User: What surface does this 81-residue minibinder cover on its target, a bacterial RNA polymerase alpha subunit C-terminal domain-containing protein?

Target: MTAISKNKRTCKNGHHYFKTSDCPTCPICEAERKPDFGLLAVLSAPARRALESKNIKTVADLSQYTQREILSLHGIGPSSLPKLLEELNKNGLTFKDL

Starting binder: SPNEMLDVLNELWELFKAAGVPNAEIVADDIINDYDYAEPKSPEEAKKHFSEIVEKAGEKKLKKIFDEWIPKFIRVFRRNQ

Predicted structure:
């Protein structure tokens, strides 16, 4: 085990974590903010933030956008598409048509 | 422009989630968030950052997955430089 206690941080809520960059995000706070179920619960944090930037929190919200629009978001790559389609389809929804 | 870097990072996220060990998603999210903010200049710099996060987590299963995954990350990184 390497000695990597440099950049140990404590967030405003008292969480202790390690960062090697200037990233201000406390990973524990971000995990606590994640919903227990639904669309945002099955995504990585960057993908969640990408959808949240467009006020997309539910599959109903997601269905208001075309596939192209969603794939253009920073944080959403092609590998996310099957998961998003799965969530839409479980709820009887699709992406918006052109 | 291609989102290949994000795709390979999200692949690690899925592999960690599937491992089923405590905090696997938190560790993977931490790696991806640090990558996005740090914007490392080389794959060696990124690997160093990621390795420190994985080692601090202390889960042997995650380390094995990481070690198997990292060569793909390096190849994708170099392709996108």
């Amino acid at each position: 085990m390497t000695a990597i206690s440099k950049n140990k941080r404590t967030c405003k809520n008292g969480h202790h974590y390690f960062k090697t960059s200037d990233c201000p995000t406390c990973p524990i706070c971000e995990a606590e903010r994640k919903p227990d179920f639904g669309l945002l619960a099955v995504l990585s944090a960057p993908a969640r933030r990408a959808l949240e930037s467009k006020n997309i929190k539910t599959v109903a919200d997601l269905s208001q956008y075309t596939q192209r629009e969603i794939l253009s978001l920073h944080g959403i790559g092609p590998s996310s598409l099957p998961k998003l389609l799965e969530e839409l389809n479980k709820n009887g929804l699709t992406f918006k048509d052109l | 422009s291609p989102n290949e870097m994000l795709d390979v990072l999200n692949e690690l996220w899925e592999l960690f989630k599937a491992a089923g060990v405590p905090n696997a998603e938190i560790v993977a999210d931490d790696i991806i968030n640090d990558y996005d903010y740090a914007e490392p200049k080389s794959p060696e710099e990124a690997k160093k950052h990621f390795s420190e996060i994985v080692e601090k987590a202390g889960e042997k299963k995650l380390k094995k997955i990481f070690d198997e995954w990292i060569p793909k990350f390096i190849r994708v990184f170099r392709r996108n430089q």

Reply: It covers several loops and the helices beside them. Binder helix 1 lies against target residues 42 to 44 and 75 to 83, helix 2 runs from target Lys34 across Pro27 and Pro46 to Cys23, and helix 3 meets target Phe18 and Thr20. All the structures and outcomes here are computed predictions, untested by experiment.

User: What does asparagine in place of His49 do to the binder?

Reply: His49, on helix 3, only grazes target Thr20. The mutation is predicted to be neutral, so the starting design stays. Asparagine hydrogen-bonds to Thr20, but that bond apparently adds little.

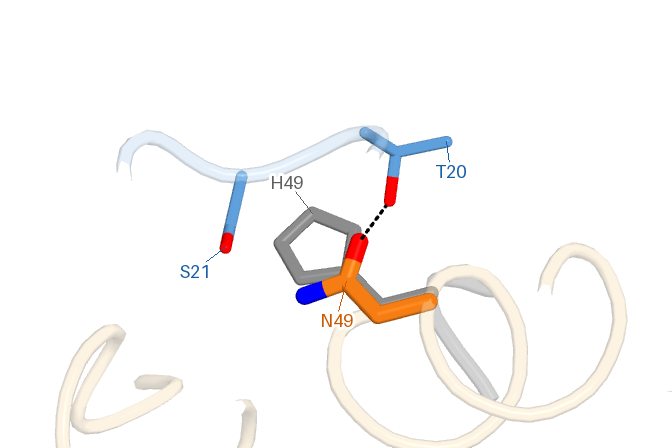
Asparagine (orange) in place of binder His49 (gray), with target Thr20 and Ser21 in blue. Throughout, dashed lines are the polar contacts of just the one model drawn; the discussion ignores those that don't recur across predictions.

User: And aspartate in place of Glu25?

Reply: Glu25, on helix 2, forms a salt bridge with target Lys34. This mutation is expected to hurt and is dropped. The variant has no reliable modelled pose, but since the charge is unchanged, the shorter reach is a likely cause.

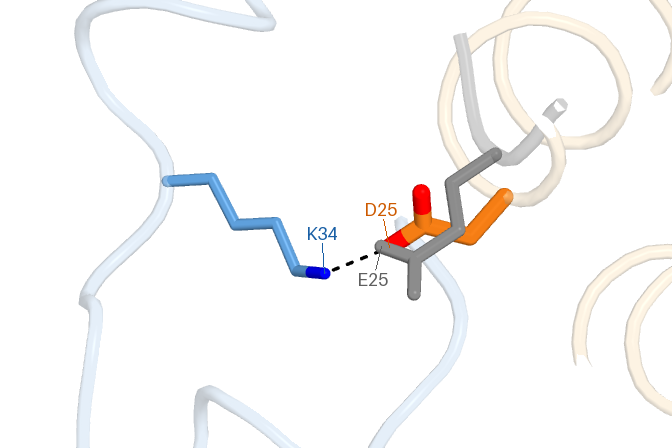
Aspartate in place of binder Glu25, with target Lys34.

User: How about serine in place of Trp13?

Reply: Trp13, on helix 1, rests against target Val42, Leu43 and Ser44. Serine is predicted to be deleterious, so tryptophan stays. The new contacts are uncertain, though so small a side chain probably cannot cover the same patch.

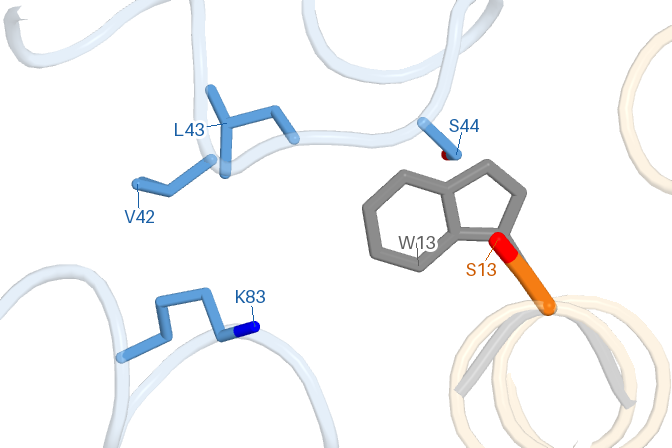
Serine in place of binder Trp13, laid onto the earlier pose, with target Val42, Leu43 and Ser44.

User: What happens with isoleucine in place of Tyr37?

Reply: This helix 2 tyrosine lies against target Cys23 and Pro24. The mutation is predicted to be damaging and is set aside. No dependable pose emerges. Aromatic rings often stack well on proline, which a branched aliphatic side chain may fail to imitate.

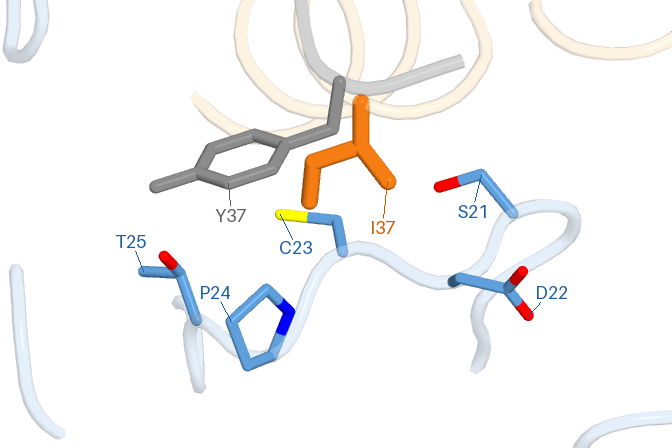
Isoleucine in place of binder Tyr37, overlaid on the earlier pose, with target Cys23 and Pro24.

User: And lysine in place of Ile26?

Reply: Ile26, on helix 2, touches target Pro27 and Ala31. Lysine is expected to hurt, and isoleucine is retained. The variant cannot be placed with confidence, but a charged group plausibly suits this nonpolar spot poorly.

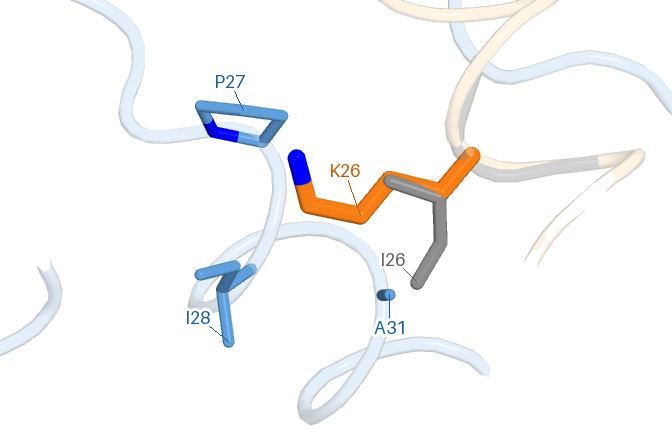
Lysine in place of binder Ile26, set on the earlier pose, with target Pro27, Ile28 and Ala31.

User: What about methionine in place of Glu52?

Reply: Glu52, on helix 3, leans on target Thr20. Methionine is predicted to be strongly beneficial, making this the best design so far. It contacts target Asn7, Phe18 and Lys19 as well as Thr20, while binder Asp34 gains contact with target Cys23 and binder His49 with target Ser21. A flexible, uncharged side chain probably fits better beside the phenylalanine ring.

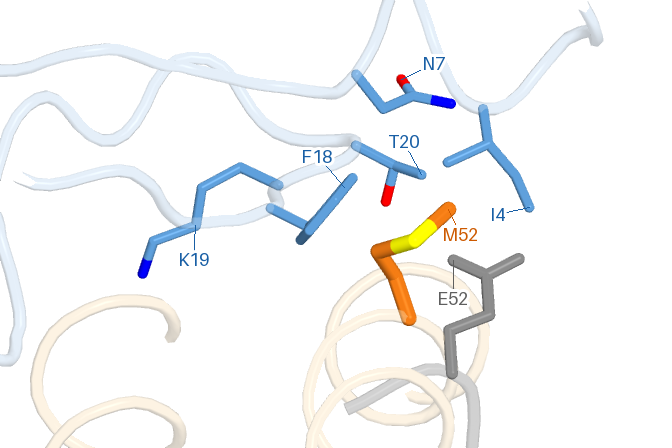
Methionine in place of binder Glu52, with target Asn7, Phe18, Lys19 and Thr20.

User: Building on that, what does alanine in place of Asp30 do?

Reply: Asp30, on helix 2, makes a salt bridge to target Lys19 and touches Pro27. Alanine is predicted to be severely damaging and is not kept. The pose is uncertain, but a methyl group offers the lysine no polar partner, which may explain the loss.

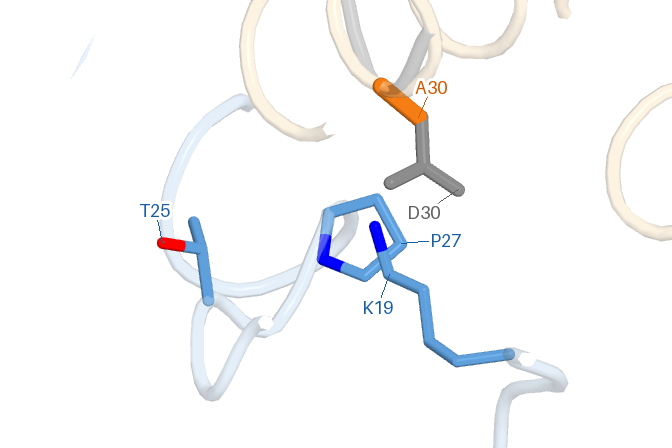
Alanine in place of binder Asp30, laid onto the earlier pose, with target Lys19 and Pro27.

User: And asparagine in place of Asp34?

Reply: Asp34, a turn further along, forms a salt bridge with target Lys19, hydrogen-bonds to Ser21 and touches Cys23. The mutation is expected to hurt badly, so aspartate stays. There is no trustworthy pose to inspect. With the size nearly unchanged, the charge or the hydrogen-bond accepting ability of the carboxylate probably matters.

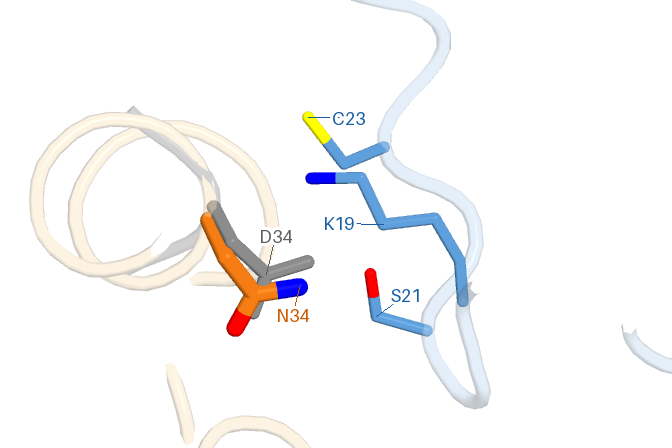
Asparagine in place of binder Asp34, overlaid on the earlier pose, with target Lys19, Ser21 and Cys23.

User: What about tryptophan in place of Asp30?

Reply: This again replaces the partner of target Lys19 and Pro27. It is predicted to be highly deleterious and is discarded. Its placement is unresolved, but the ring removes the salt bridge and may also crowd the site.

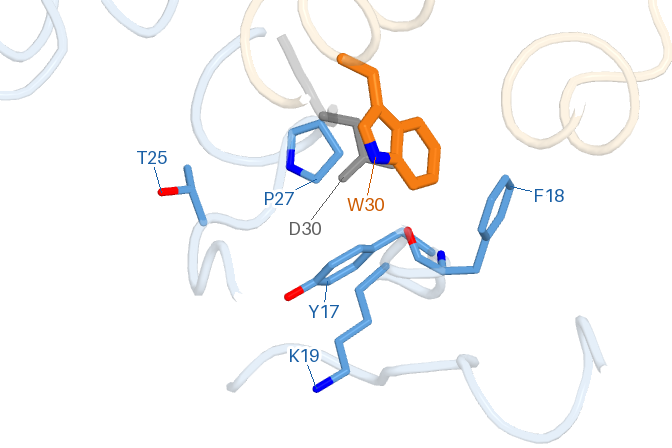
Tryptophan in place of binder Asp30, with target Phe18, Lys19 and Pro27.

User: How does histidine in place of Asn3 fare?

Reply: Asn3, in the loop before helix 1, only brushes target Ile76 and Gly77 in the best design so far. Histidine is predicted to be tolerated, with no gain, and is not adopted. It also skims target Leu71 and Pro78, but all these contacts seem too light to matter.

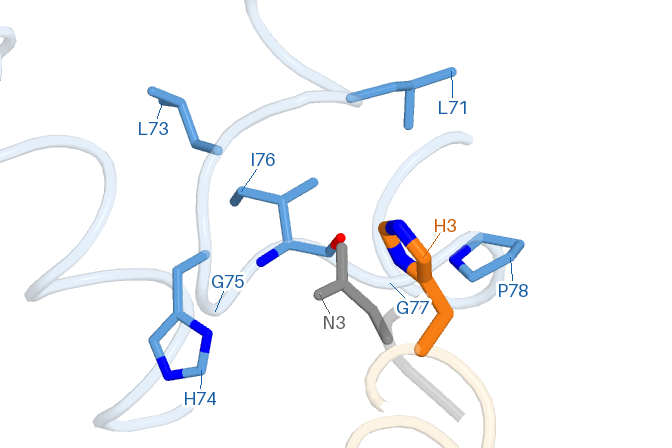
Histidine in place of binder Asn3, with target Leu71, Ile76, Gly77 and Pro78.

User: What if a trial combines phenylalanine in place of Leu6 with asparagine in place of Asp30?

Reply: Leu6, on helix 1, sits against target Gly75, and binder Asp30 meets target Lys19 and Pro27. Together the mutations are predicted to be neutral, and neither is carried forward. Phenylalanine adds contact with target His74. Asparagine keeps the Pro27 contact and hydrogen-bonds to target Lys19 and the Phe18 backbone, while binder Asp34 loses its salt bridge. A small polar residue may suffice at position 30, or a gain from one mutation may mask a loss from the other.

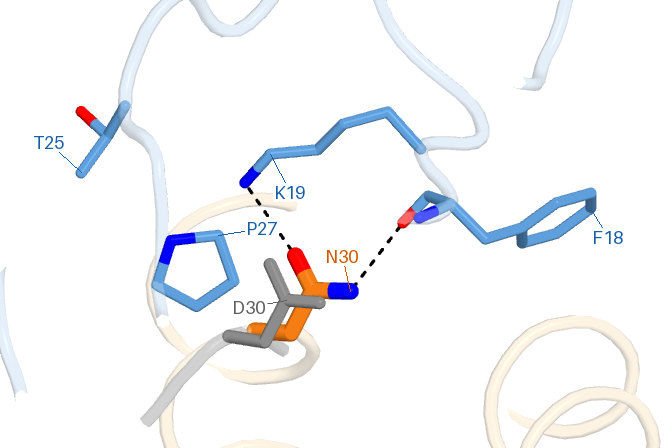
Asparagine in place of binder Asp30, with target Phe18, Lys19 and Pro27.

User: And aspartate in place of Asn33, together with glutamate in place of Lys56?

Reply: Asn33, on helix 2, hydrogen-bonds to target Arg49, and Lys56, on helix 3, lies against target Phe18. The pair is predicted to be advantageous and joins Met52 in the best design so far. Aspartate forms a salt bridge with Arg49 and touches target Thr25, while glutamate stays against Phe18. Binder Asp29 and Asp34 lose their salt bridges to target Arg48 and Lys19, respectively. Extra negative charge plausibly suits this basic surface, but neither mutation can be credited alone.

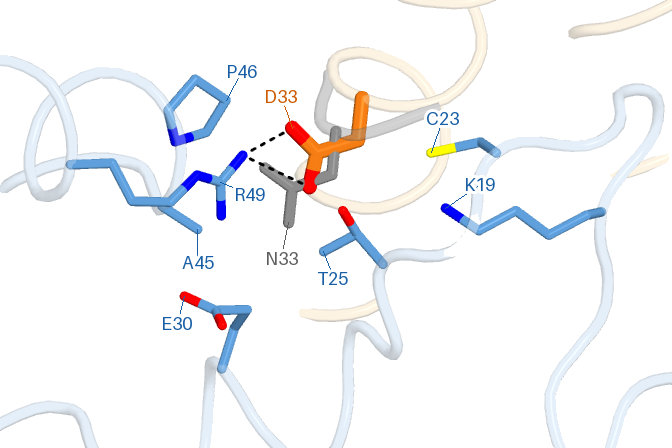
Aspartate in place of binder Asn33, with target Thr25 and Arg49.

User: What does lysine in place of Met52 do?

Reply: Met52 now rests on target Phe18 and Thr20. Lysine is expected to hurt, so methionine remains. Lysine touches the same residues, but binder Asp34 loses its packing and backbone hydrogen bond with Thr20. Since glutamate also trails methionine, the site seems to prefer an uncharged side chain.

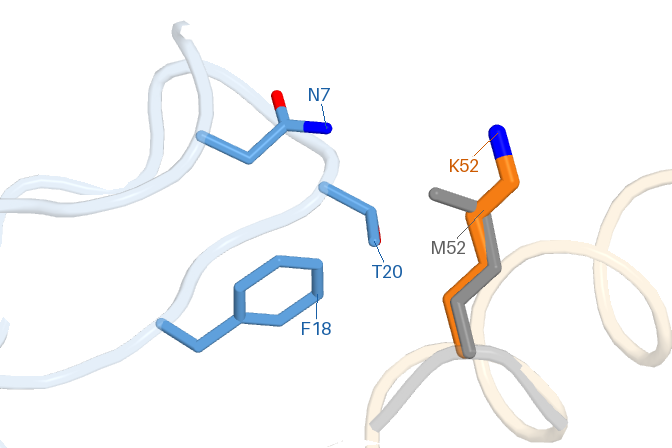
Lysine in place of binder Met52, with target Phe18 and Thr20.

User: How about tryptophan in place of Leu6?

Reply: Leu6 at this point touches target His74 and Gly75. Tryptophan is expected to help greatly and becomes part of the best design so far. It keeps those contacts and extends to target Pro46 and Ile76, although binder Asp33 loses touch with target Thr25. The broad indole probably covers surface that leucine, and phenylalanine in the earlier paired trial, leave open.

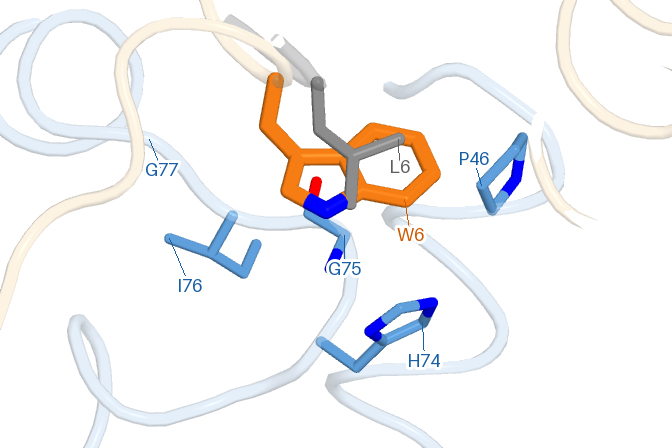
Tryptophan in place of binder Leu6, with target Pro46, His74, Gly75 and Ile76.

User: What about asparagine in place of Asp7, along with leucine in place of Asp34?

Reply: Asp7, on helix 1, lies along target Gly77 to Ser79 and hydrogen-bonds to that serine. Binder Asp34 now touches target Lys19 and hydrogen-bonds to the side chains and backbone of Thr20 and Ser21. The combination is predicted to be very damaging and is rejected. Asparagine keeps the Ser79 bonds, whereas leucine scarcely reaches Thr20, and binder Trp6 slips off target Pro46. The lost bonds at position 34 are the likelier cause, though this trial does not separate the mutations.

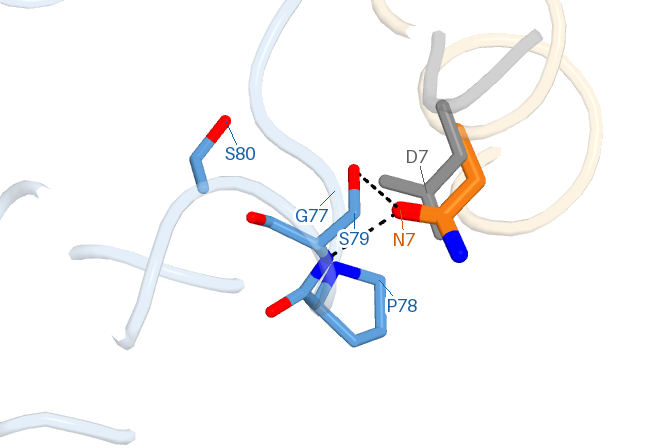
Asparagine in place of binder Asp7, with target Gly77, Pro78 and Ser79.

User: And asparagine in place of Asp29?

Reply: Asp29, on helix 2, sits against target Ala45 and hydrogen-bonds to its backbone. The mutation is predicted to be deleterious and is left out. Asparagine makes the same contacts, so they do not explain the result. Weaker attraction to nearby target Arg48 is one possibility.

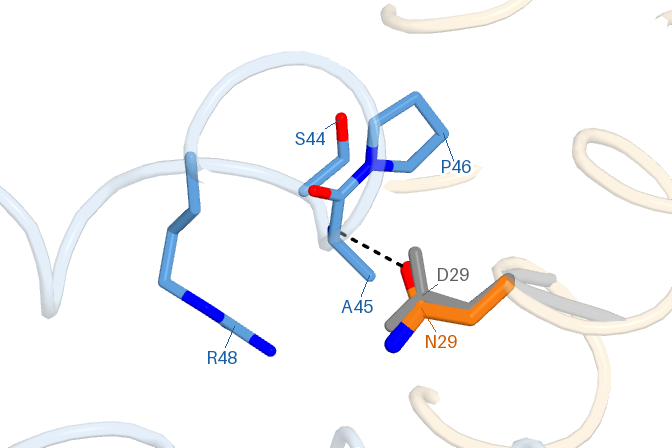
Asparagine in place of binder Asp29, with target Ala45 and Arg48.

User: What happens with glutamine in place of Trp13?

Reply: Trp13 spans target Val42, Leu43 and Ser44. Glutamine is expected to hurt substantially, so tryptophan stays. Only the Ser44 contact survives. As with serine, a smaller polar side chain seems unable to replace the ring's nonpolar surface.

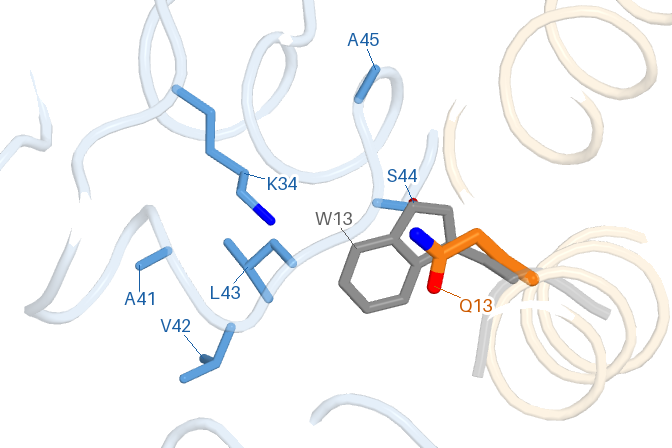
Glutamine in place of binder Trp13, with target Val42, Leu43 and Ser44.

User: Which design is best overall, and what does this target want from a binder?

Reply: The best has tryptophan in place of Leu6, aspartate in place of Asn33, methionine in place of Glu52 and glutamate in place of Lys56. Together these are predicted to be strongly beneficial relative to the start, and the interface is modelled with confidence.

Final binder: SPNEMWDVLNELWELFKAAGVPNAEIVADDIIDDYDYAEPKSPEEAKKHFSMIVEEAGEKKLKKIFDEWIPKFIRVFRRNQ

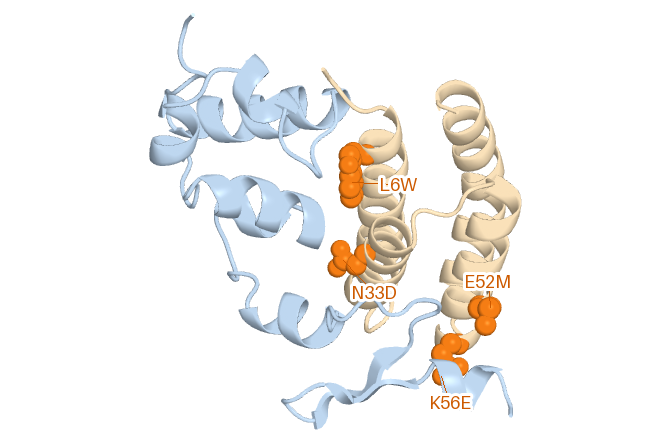
The whole final complex, with the target pale blue, the binder pale orange and side chains that differ from the start as orange spheres.

The predictions favor large nonpolar side chains on each binder helix: Trp6 against target Pro46 and His74 to Ile76, Trp13 over target Val42 to Ser44, Ile26 by target Pro27, Tyr37 on target Pro24, and Met52 beside target Phe18.

They also favor an acidic face on helix 2, with Glu25 reaching target Lys34, Asp29 at target Ala45, Asp30 paired with target Lys19, and Asp34 bonded to target Thr20 and Ser21. Binder Asp33 and Glu56 are supported only as a pair, and asparagine at position 30 only as tolerable alongside Phe6. Positions 3 and 49 appear more forgiving.

On the binder, the predictions argue against shrinking Trp13, shortening Glu25, trading Tyr37 for isoleucine, putting charge at 26 or 52, neutralizing 29 or 34, and placing alanine or tryptophan at 30.